# Tuning a minibinder's interface with RecX

The target is the regulatory protein RecX from Serratia.

Target sequence: MISYCYQHNWLDDRRFANSFIASRSRKGYGAQRIRSELMQKGVDKEIVQDALAECEIDWCEQAREIALRKFGDPLPVEWKEKAKVLRYLLYRGFFQEEIQSIYRDFAQ

Starting binder: GSSWFLEEAAEKLLRMLVRYLMREMGLSSEEVAEELIEFLADLMKEGDDDEKEFVRFFNIELMKYIKKRKKGASQ

The two are predicted to dock like this:
Amino acid sequence: MISYCYQHNWLDDRRFANSFIASRSRKGYGAQRIRSELMQKGVDKEIVQDALAECEIDWCEQAREIALRKFGDPLPVEWKEKAKVLRYLLYRGFFQEEIQSIYRDFAQ
Amino acid sequence: GSSWFLEEAAEKLLRMLVRYLMREMGLSSEEVAEELIEFLADLMKEGDDDEKEFVRFFNIELMKYIKKRKKGASQ
């Protein structure tokens, strides 16, 4: 029991998850997409959940920074261009609440 | 990526845009449908590969909206 739980797979998966989260967030991906990608790579659901919960990334600020990088500062004000920003961030795996922090007029 | 993820994102985007167009721009449900059809057509014509993949899921949600609007109007 103890030697099986200590096997490098479980500890290595946590270290991999931490590194993957840091790398993908720098490339502009949101937490929902990173979670999906880690699970597709076979990392245990609990390890993924814990790694994301313990990371110190401000996902709202990340969404804003990625949007500014892609679309420029200031962000678009015309509705069709705003829609492209929303689609981009949703596609990158940011949560709706994180996206709404960027555009108050789309807030619920 | 998973297609169920894209389905959820497309549904969320549609709902956000319908609410915005009606509430902030004062459009009727028919005017909203017309604007979203035009937006979809623009993405189909000028979108990159990722946008074109997303358009397929968005089109499904838009057609549900149009169908629901027609039922409401006939009642």

All structures and binding outcomes here are computational predictions, not assay results.

## Across the binder's helices

The first mutant, Phe5Gln/Leu13Asp/Asp50Ile, is predicted to bind far worse than the starting binder, our initial working design. Originally, Phe5 rests on the target's Tyr91 and Gly93, Leu13 on its Leu86, Arg87 and Leu90, and Asp50 hydrogen-bonds to its Tyr91. The mutant has no reliable bound structure. Burying aspartate against leucines is a plausible cause, though the changes come together.

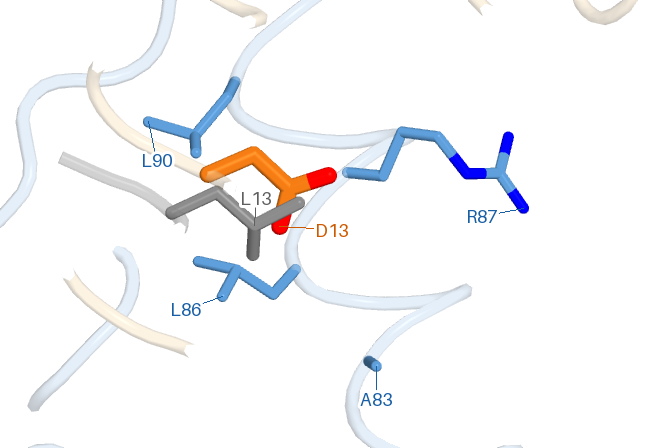
Leu13Asp beside target Leu86, Arg87 and Leu90, with the old side chain gray, the new one orange and target residues blue. Throughout, dashed lines are the polar contacts of just the one model drawn; the text goes by what most predictions agree on, which may be fewer bonds.

Tyr20Phe/Met25Glu/Asp50His is disfavored by the calculation. Phe20 retains the tyrosine's packing against target Trp79, Asp105 and Phe106, but Glu25 loses methionine's contact with that tryptophan. His50 touches target Tyr91 without the old hydrogen bond. Either loss could contribute.

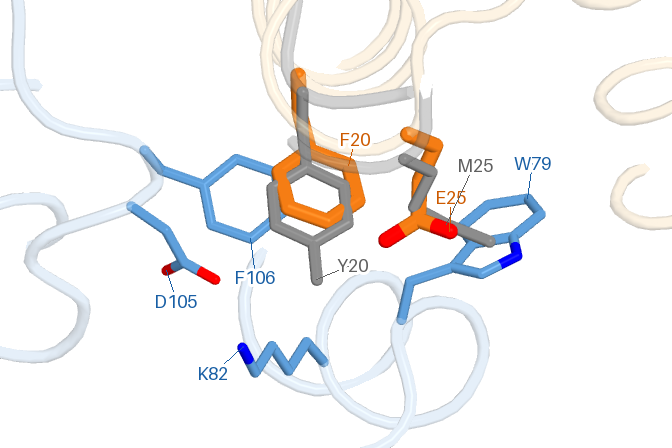
Tyr20Phe and Met25Glu with target Trp79, Lys82, Asp105 and Phe106.

Met16Gly/Leu17Phe/Glu38Leu is computed to be highly unfavorable. In the working design, Met16 and Leu17 together cover the target's Ala83, Leu86, Gln96 and Phe106, while Glu38 pairs with its Lys80. No trustworthy placement emerges for the mutant, so blame is hard to assign, but glycine removes packing and tends to loosen helices.

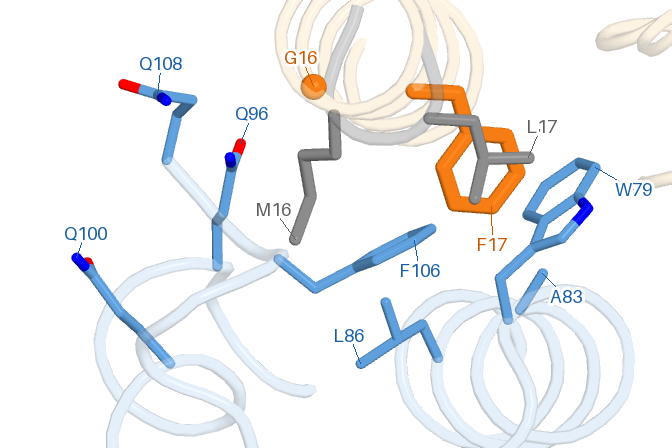
Leu17Phe and Met16Gly near target Ala83, Leu86, Gln96 and Phe106.

## Around the target's Arg87 and Tyr91

Glu51Arg, in helix 3, is predicted to be tolerated. That is surprising, since a salt bridge to target Arg87 gives way to neighboring positive charges. A new bridge from binder Glu46 to target Lys84 may compensate. With no clear gain, the change is not kept.

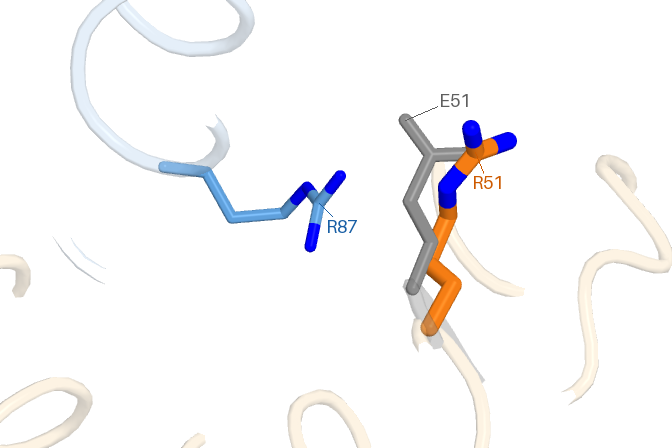
Glu51Arg next to target Arg87.

The calculation is also indifferent to Asp50Leu. Leucine cannot make aspartate's hydrogen bond and only grazes target Tyr91, while binder Glu51 stops packing on target Arg87. The Glu46 bridge appears again. The hydrogen bond seems dispensable, but Asp50 stays.

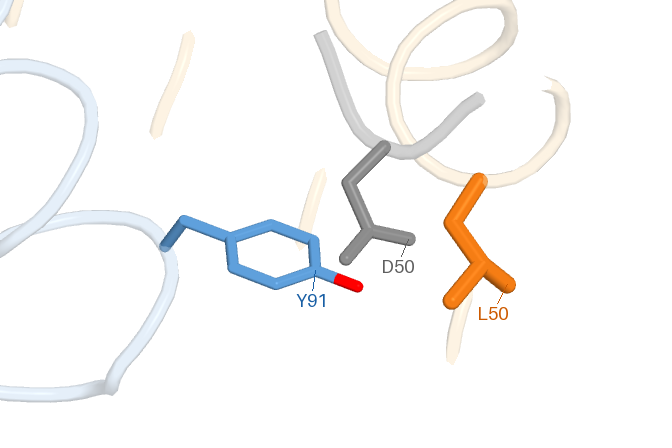
Asp50Leu beside target Tyr91.

Phe5Gln alone is predicted to bind about as well as the working design. Glutamine makes no lasting contact where the ring lay on target Tyr91 and Gly93. This end of helix 1 apparently contributes little, which shifts suspicion in the first mutant toward its other changes.

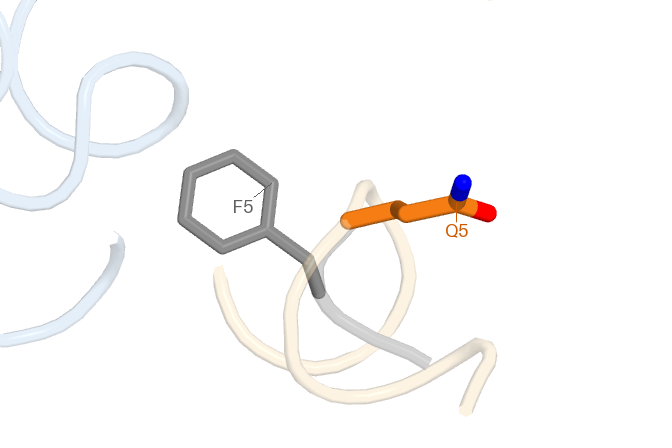
Phe5Gln, with the old binder overlaid on the new pose and no target residue near enough to draw.

## Between the target's Trp79 and Gly93

Met16Gln/Phe39Gly/Phe54Met is strongly disfavored by the calculation. Gln16 keeps target Leu86 and Gln96 but loses Phe106, and Met54 still lies on target Arg87 while adding Tyr91. The starkest difference is in helix 2: Phe39 covered target Trp79, Lys80 and Ala83, whereas glycine hardly reaches the tryptophan. That missing ring is the likeliest cause, although it is not tested alone.

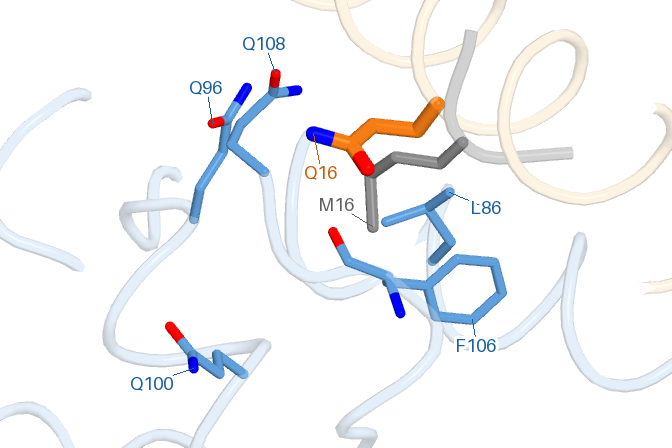
Met16Gln among target Leu86, Gln96 and Phe106.

Leu17Met is predicted to be damaging. Leucine in helix 1 touches the target's Ala83 and Phe106, while methionine keeps Ala83 and trades Phe106 for Trp79. New polar contacts elsewhere do not make up the difference. Both side chains are hydrophobic, so leucine's branched shape probably fits better.

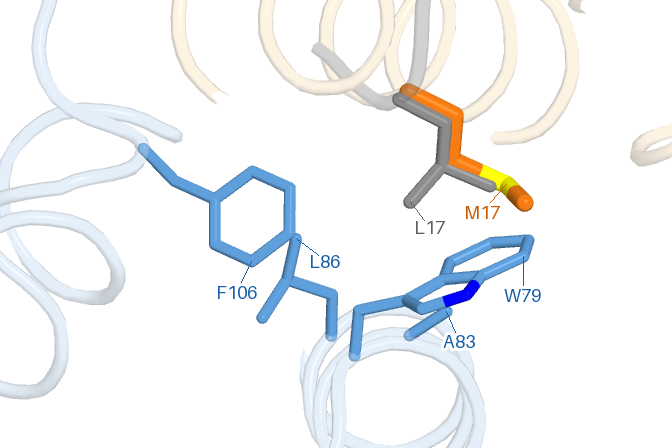
Leu17Met with target Trp79, Ala83, Leu86 and Phe106.

Phe5Asp is computed to be neutral and is not adopted. Like glutamine, aspartate gives up the ring's contacts with target Tyr91 and Gly93, and binder Met16 also slips off target Phe106. Position 5 seems exposed enough to accept a charge.

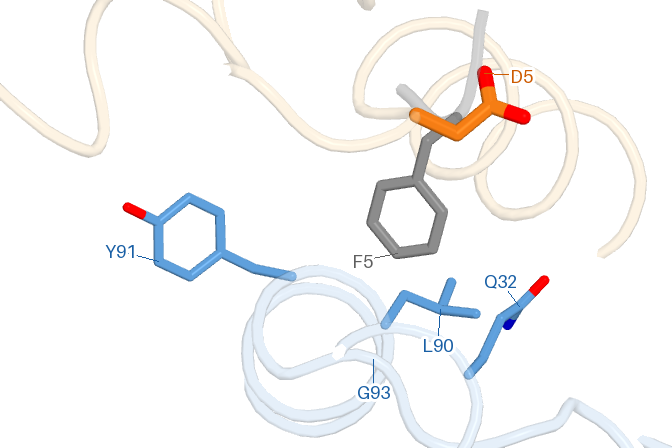
Phe5Asp with target Gln32, Leu90, Tyr91 and Gly93.

With Tyr20Val, the binder is predicted to bind worse. Tyrosine spans the target's Trp79, Asp105 and Phe106, but valine holds none of them steadily, and binder Leu17 loses Phe106 too. This patch appears to need the reach and broad face of a large ring.

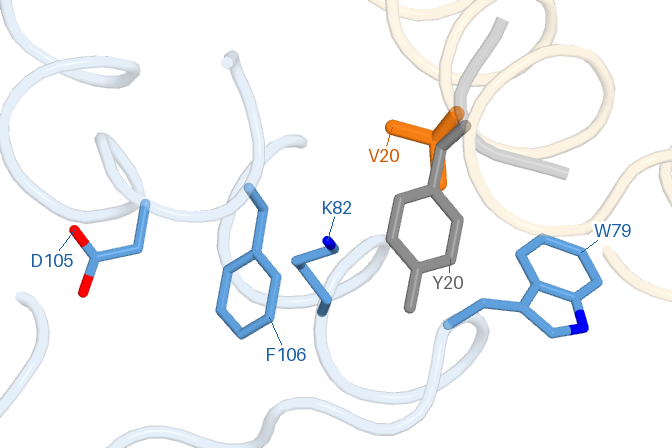
Tyr20Val near target Trp79, Asp105 and Phe106.

Met16Leu is predicted to be tolerated, without displacing the working design. Leucine keeps target Gln96 while losing Leu86 and Phe106. Those methionine contacts therefore look less important than the neighboring ones made by binder Leu17 and Tyr20.

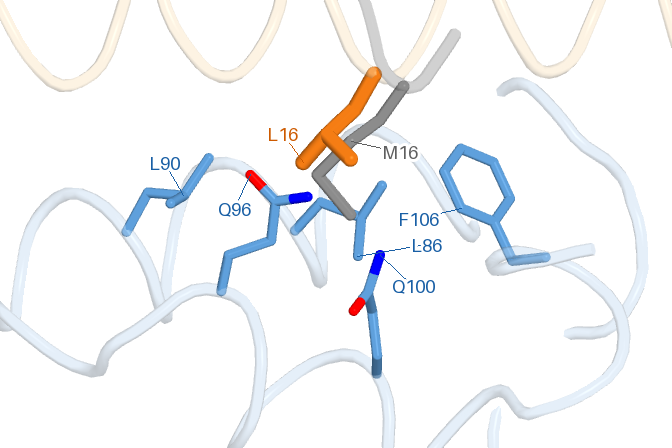
Met16Leu facing target Leu86, Gln96 and Phe106.

Phe5Trp/Phe39Glu/Asp50Ser is computed to be unfavorable. The larger Trp5 adds target Gln32 and Arg33 to the old ring's contacts. However, Glu39 only skims target Trp79, Lys80 and Ala83, and Ser50 scarcely meets target Tyr91. Since positions 5 and 50 have accepted other changes, losing Phe39 is again the leading suspect.

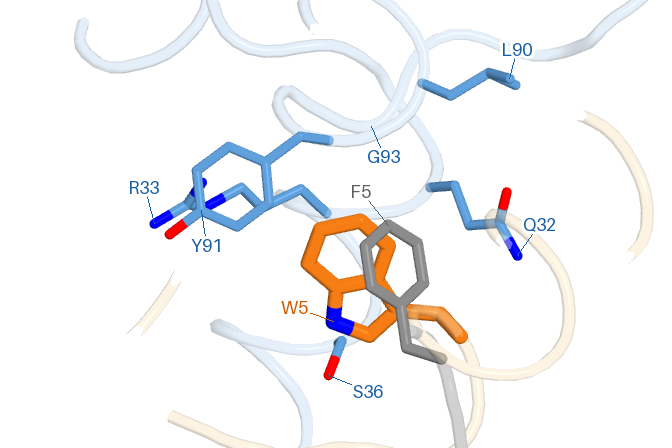
Phe5Trp with target Gln32, Arg33, Tyr91 and Gly93.

## Facing the target's Trp79–Tyr91 helix

The calculation disfavors Glu24Arg/Leu36Trp/Leu43Asp. Position 24 stays marginal, near target Asp105. Asp43 forms a salt bridge with target Arg87, where leucine only brushed Lys84, but Trp36 abandons leucine's packing on target Trp79. A bulky ring and a new charge may disturb how helix 2 sits, outweighing the bridge.

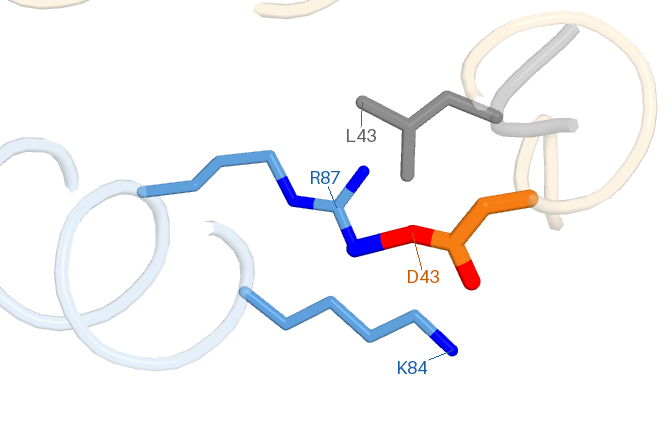
Leu43Asp near target Lys84 and Arg87.

Leu13Val/Leu21Glu/Glu24Pro is predicted to bind worse. The shorter Val13 keeps target Leu86 and Arg87 but misses Leu90. Glu21 preserves leucine's contact with target Trp79 and pairs with Lys82, while Pro24 loses a faint touch on target Asp105. Binder Leu17 and Tyr20 also lose their respective contacts with target Phe106 and Trp79. Thinner packing or proline's strain on helix 1 could be responsible.

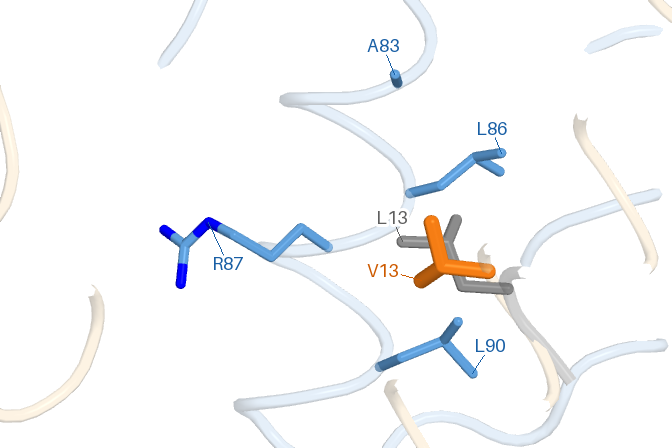
Leu13Val against target Leu86, Arg87 and Leu90.

Tyr20His/Asp50Pro/Phe54Gly is predicted to be severely damaging. Of tyrosine's partners on the target, His20 retains only Phe106. Pro50 lets go of target Tyr91, and Gly54 loses the ring's packing on target Arg87. Proline and glycine may also destabilize helix 3, so several causes are possible.

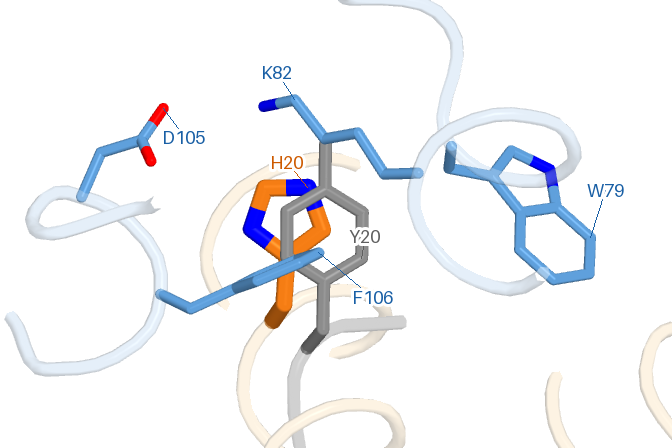
Tyr20His with target Trp79, Asp105 and Phe106.

## Along the target's Lys80–Gln96 stretch

Ala9Gln/Lys12Glu/Asp42Glu is favored by the calculation and becomes the working design. Gln9 keeps alanine's packing on target Leu90 and adds a hydrogen bond to its backbone. Glu12 settles against target Leu90 and Gln96, where lysine barely reached the latter. Glu42 extends aspartate's pairing with target Lys80 to include Lys84, despite approaching the like-charged Glu81. Longer reach at positions 9 and 42 plausibly helps, but no single change can take the credit.

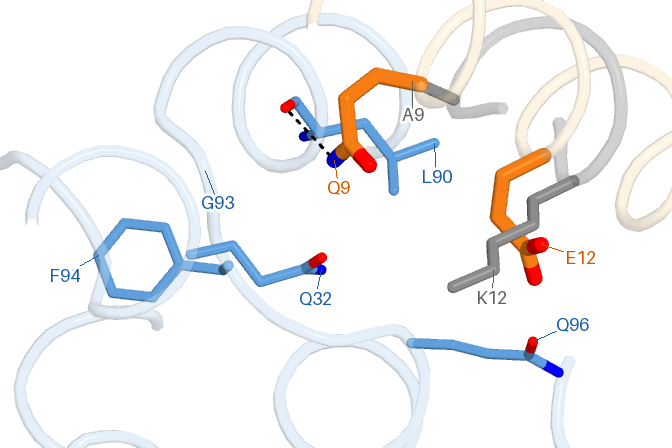
Ala9Gln and Lys12Glu near target Gln32, Leu90 and Gln96.

On that background, Phe54Gln is predicted to be advantageous and is carried forward too. Phenylalanine now rests on target Arg87, Leu90 and Tyr91. Glutamine gives up Leu90, keeps the others, and hydrogen-bonds to both the side chain and backbone of Arg87. An amide seems to suit this partly polar spot better than a ring. Binder Asp50 also gains a salt bridge to target Arg33, while Gln9 loses its bond to the target backbone.

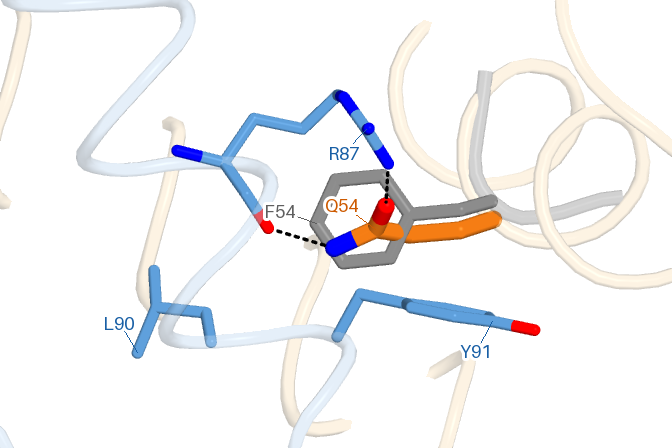
Phe54Gln with target Arg87, Leu90 and Tyr91.

Leu6Asp is predicted to bind far worse than this updated design. Leucine packs on target Tyr91, whereas aspartate finds no stable partner. The start of helix 1 rearranges, with binder Trp4 replacing Phe5 against target Gln32 and Arg33. Unlike its neighbor at position 5, Leu6 appears to be a hydrophobic anchor, and it stays.

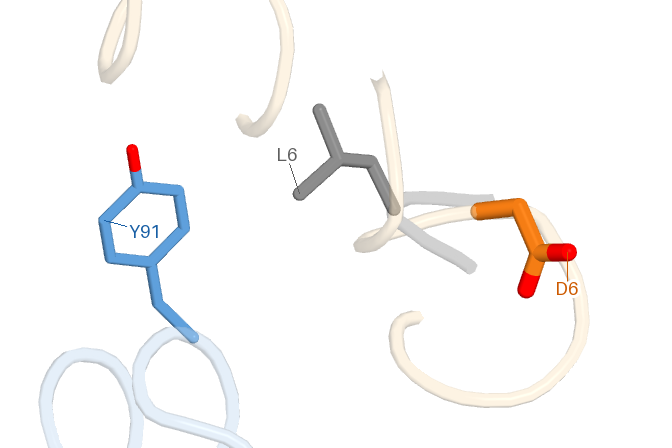
Leu6Asp beside target Tyr91.

## What RecX asks of a binder

The best design carries Ala9Gln/Lys12Glu/Asp42Glu/Phe54Gln. It is predicted to bind better than the start, with a confidently modelled interface.

Final binder: GSSWFLEEQAEELLRMLVRYLMREMGLSSEEVAEELIEFLAELMKEGDDDEKEQVRFFNIELMKYIKKRKKGASQ

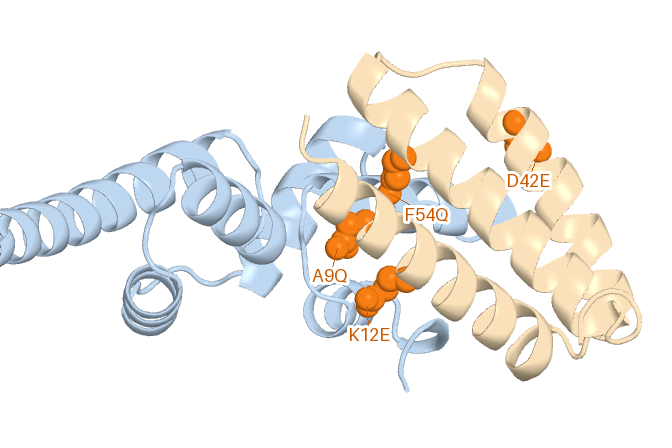
The final complex, with the target pale blue, the binder pale orange and side chains that differ from the start as orange spheres.

The predictions favor a hydrophobic strip along binder helix 1. Single changes support Leu6 against target Tyr91, Leu17 against target Ala83 and Phe106, and a large aromatic residue at position 20 against target Trp79 and Phe106. Combined changes suggest, less firmly, keeping binder Leu13 over target Leu86 and Leu90, and binder Phe39 over target Trp79 and Ala83.

Around that strip, the calculation favors polar side chains with reach. The clearest case is binder Gln54, hydrogen-bonded to target Arg87. Binder Gln9 and Glu12 near target Leu90, and binder Glu42 between target Lys80 and Lys84, are favored as a group. Binder positions 5, 16, 50 and 51 accept the single changes tried, so they seem to offer some freedom.

The predictions argue against shrinking the hydrophobic anchors or replacing them with charges, and every mutant that puts glycine or proline in a helix is disfavored. An extra salt bridge is not predicted to rescue a design whose central packing is disturbed.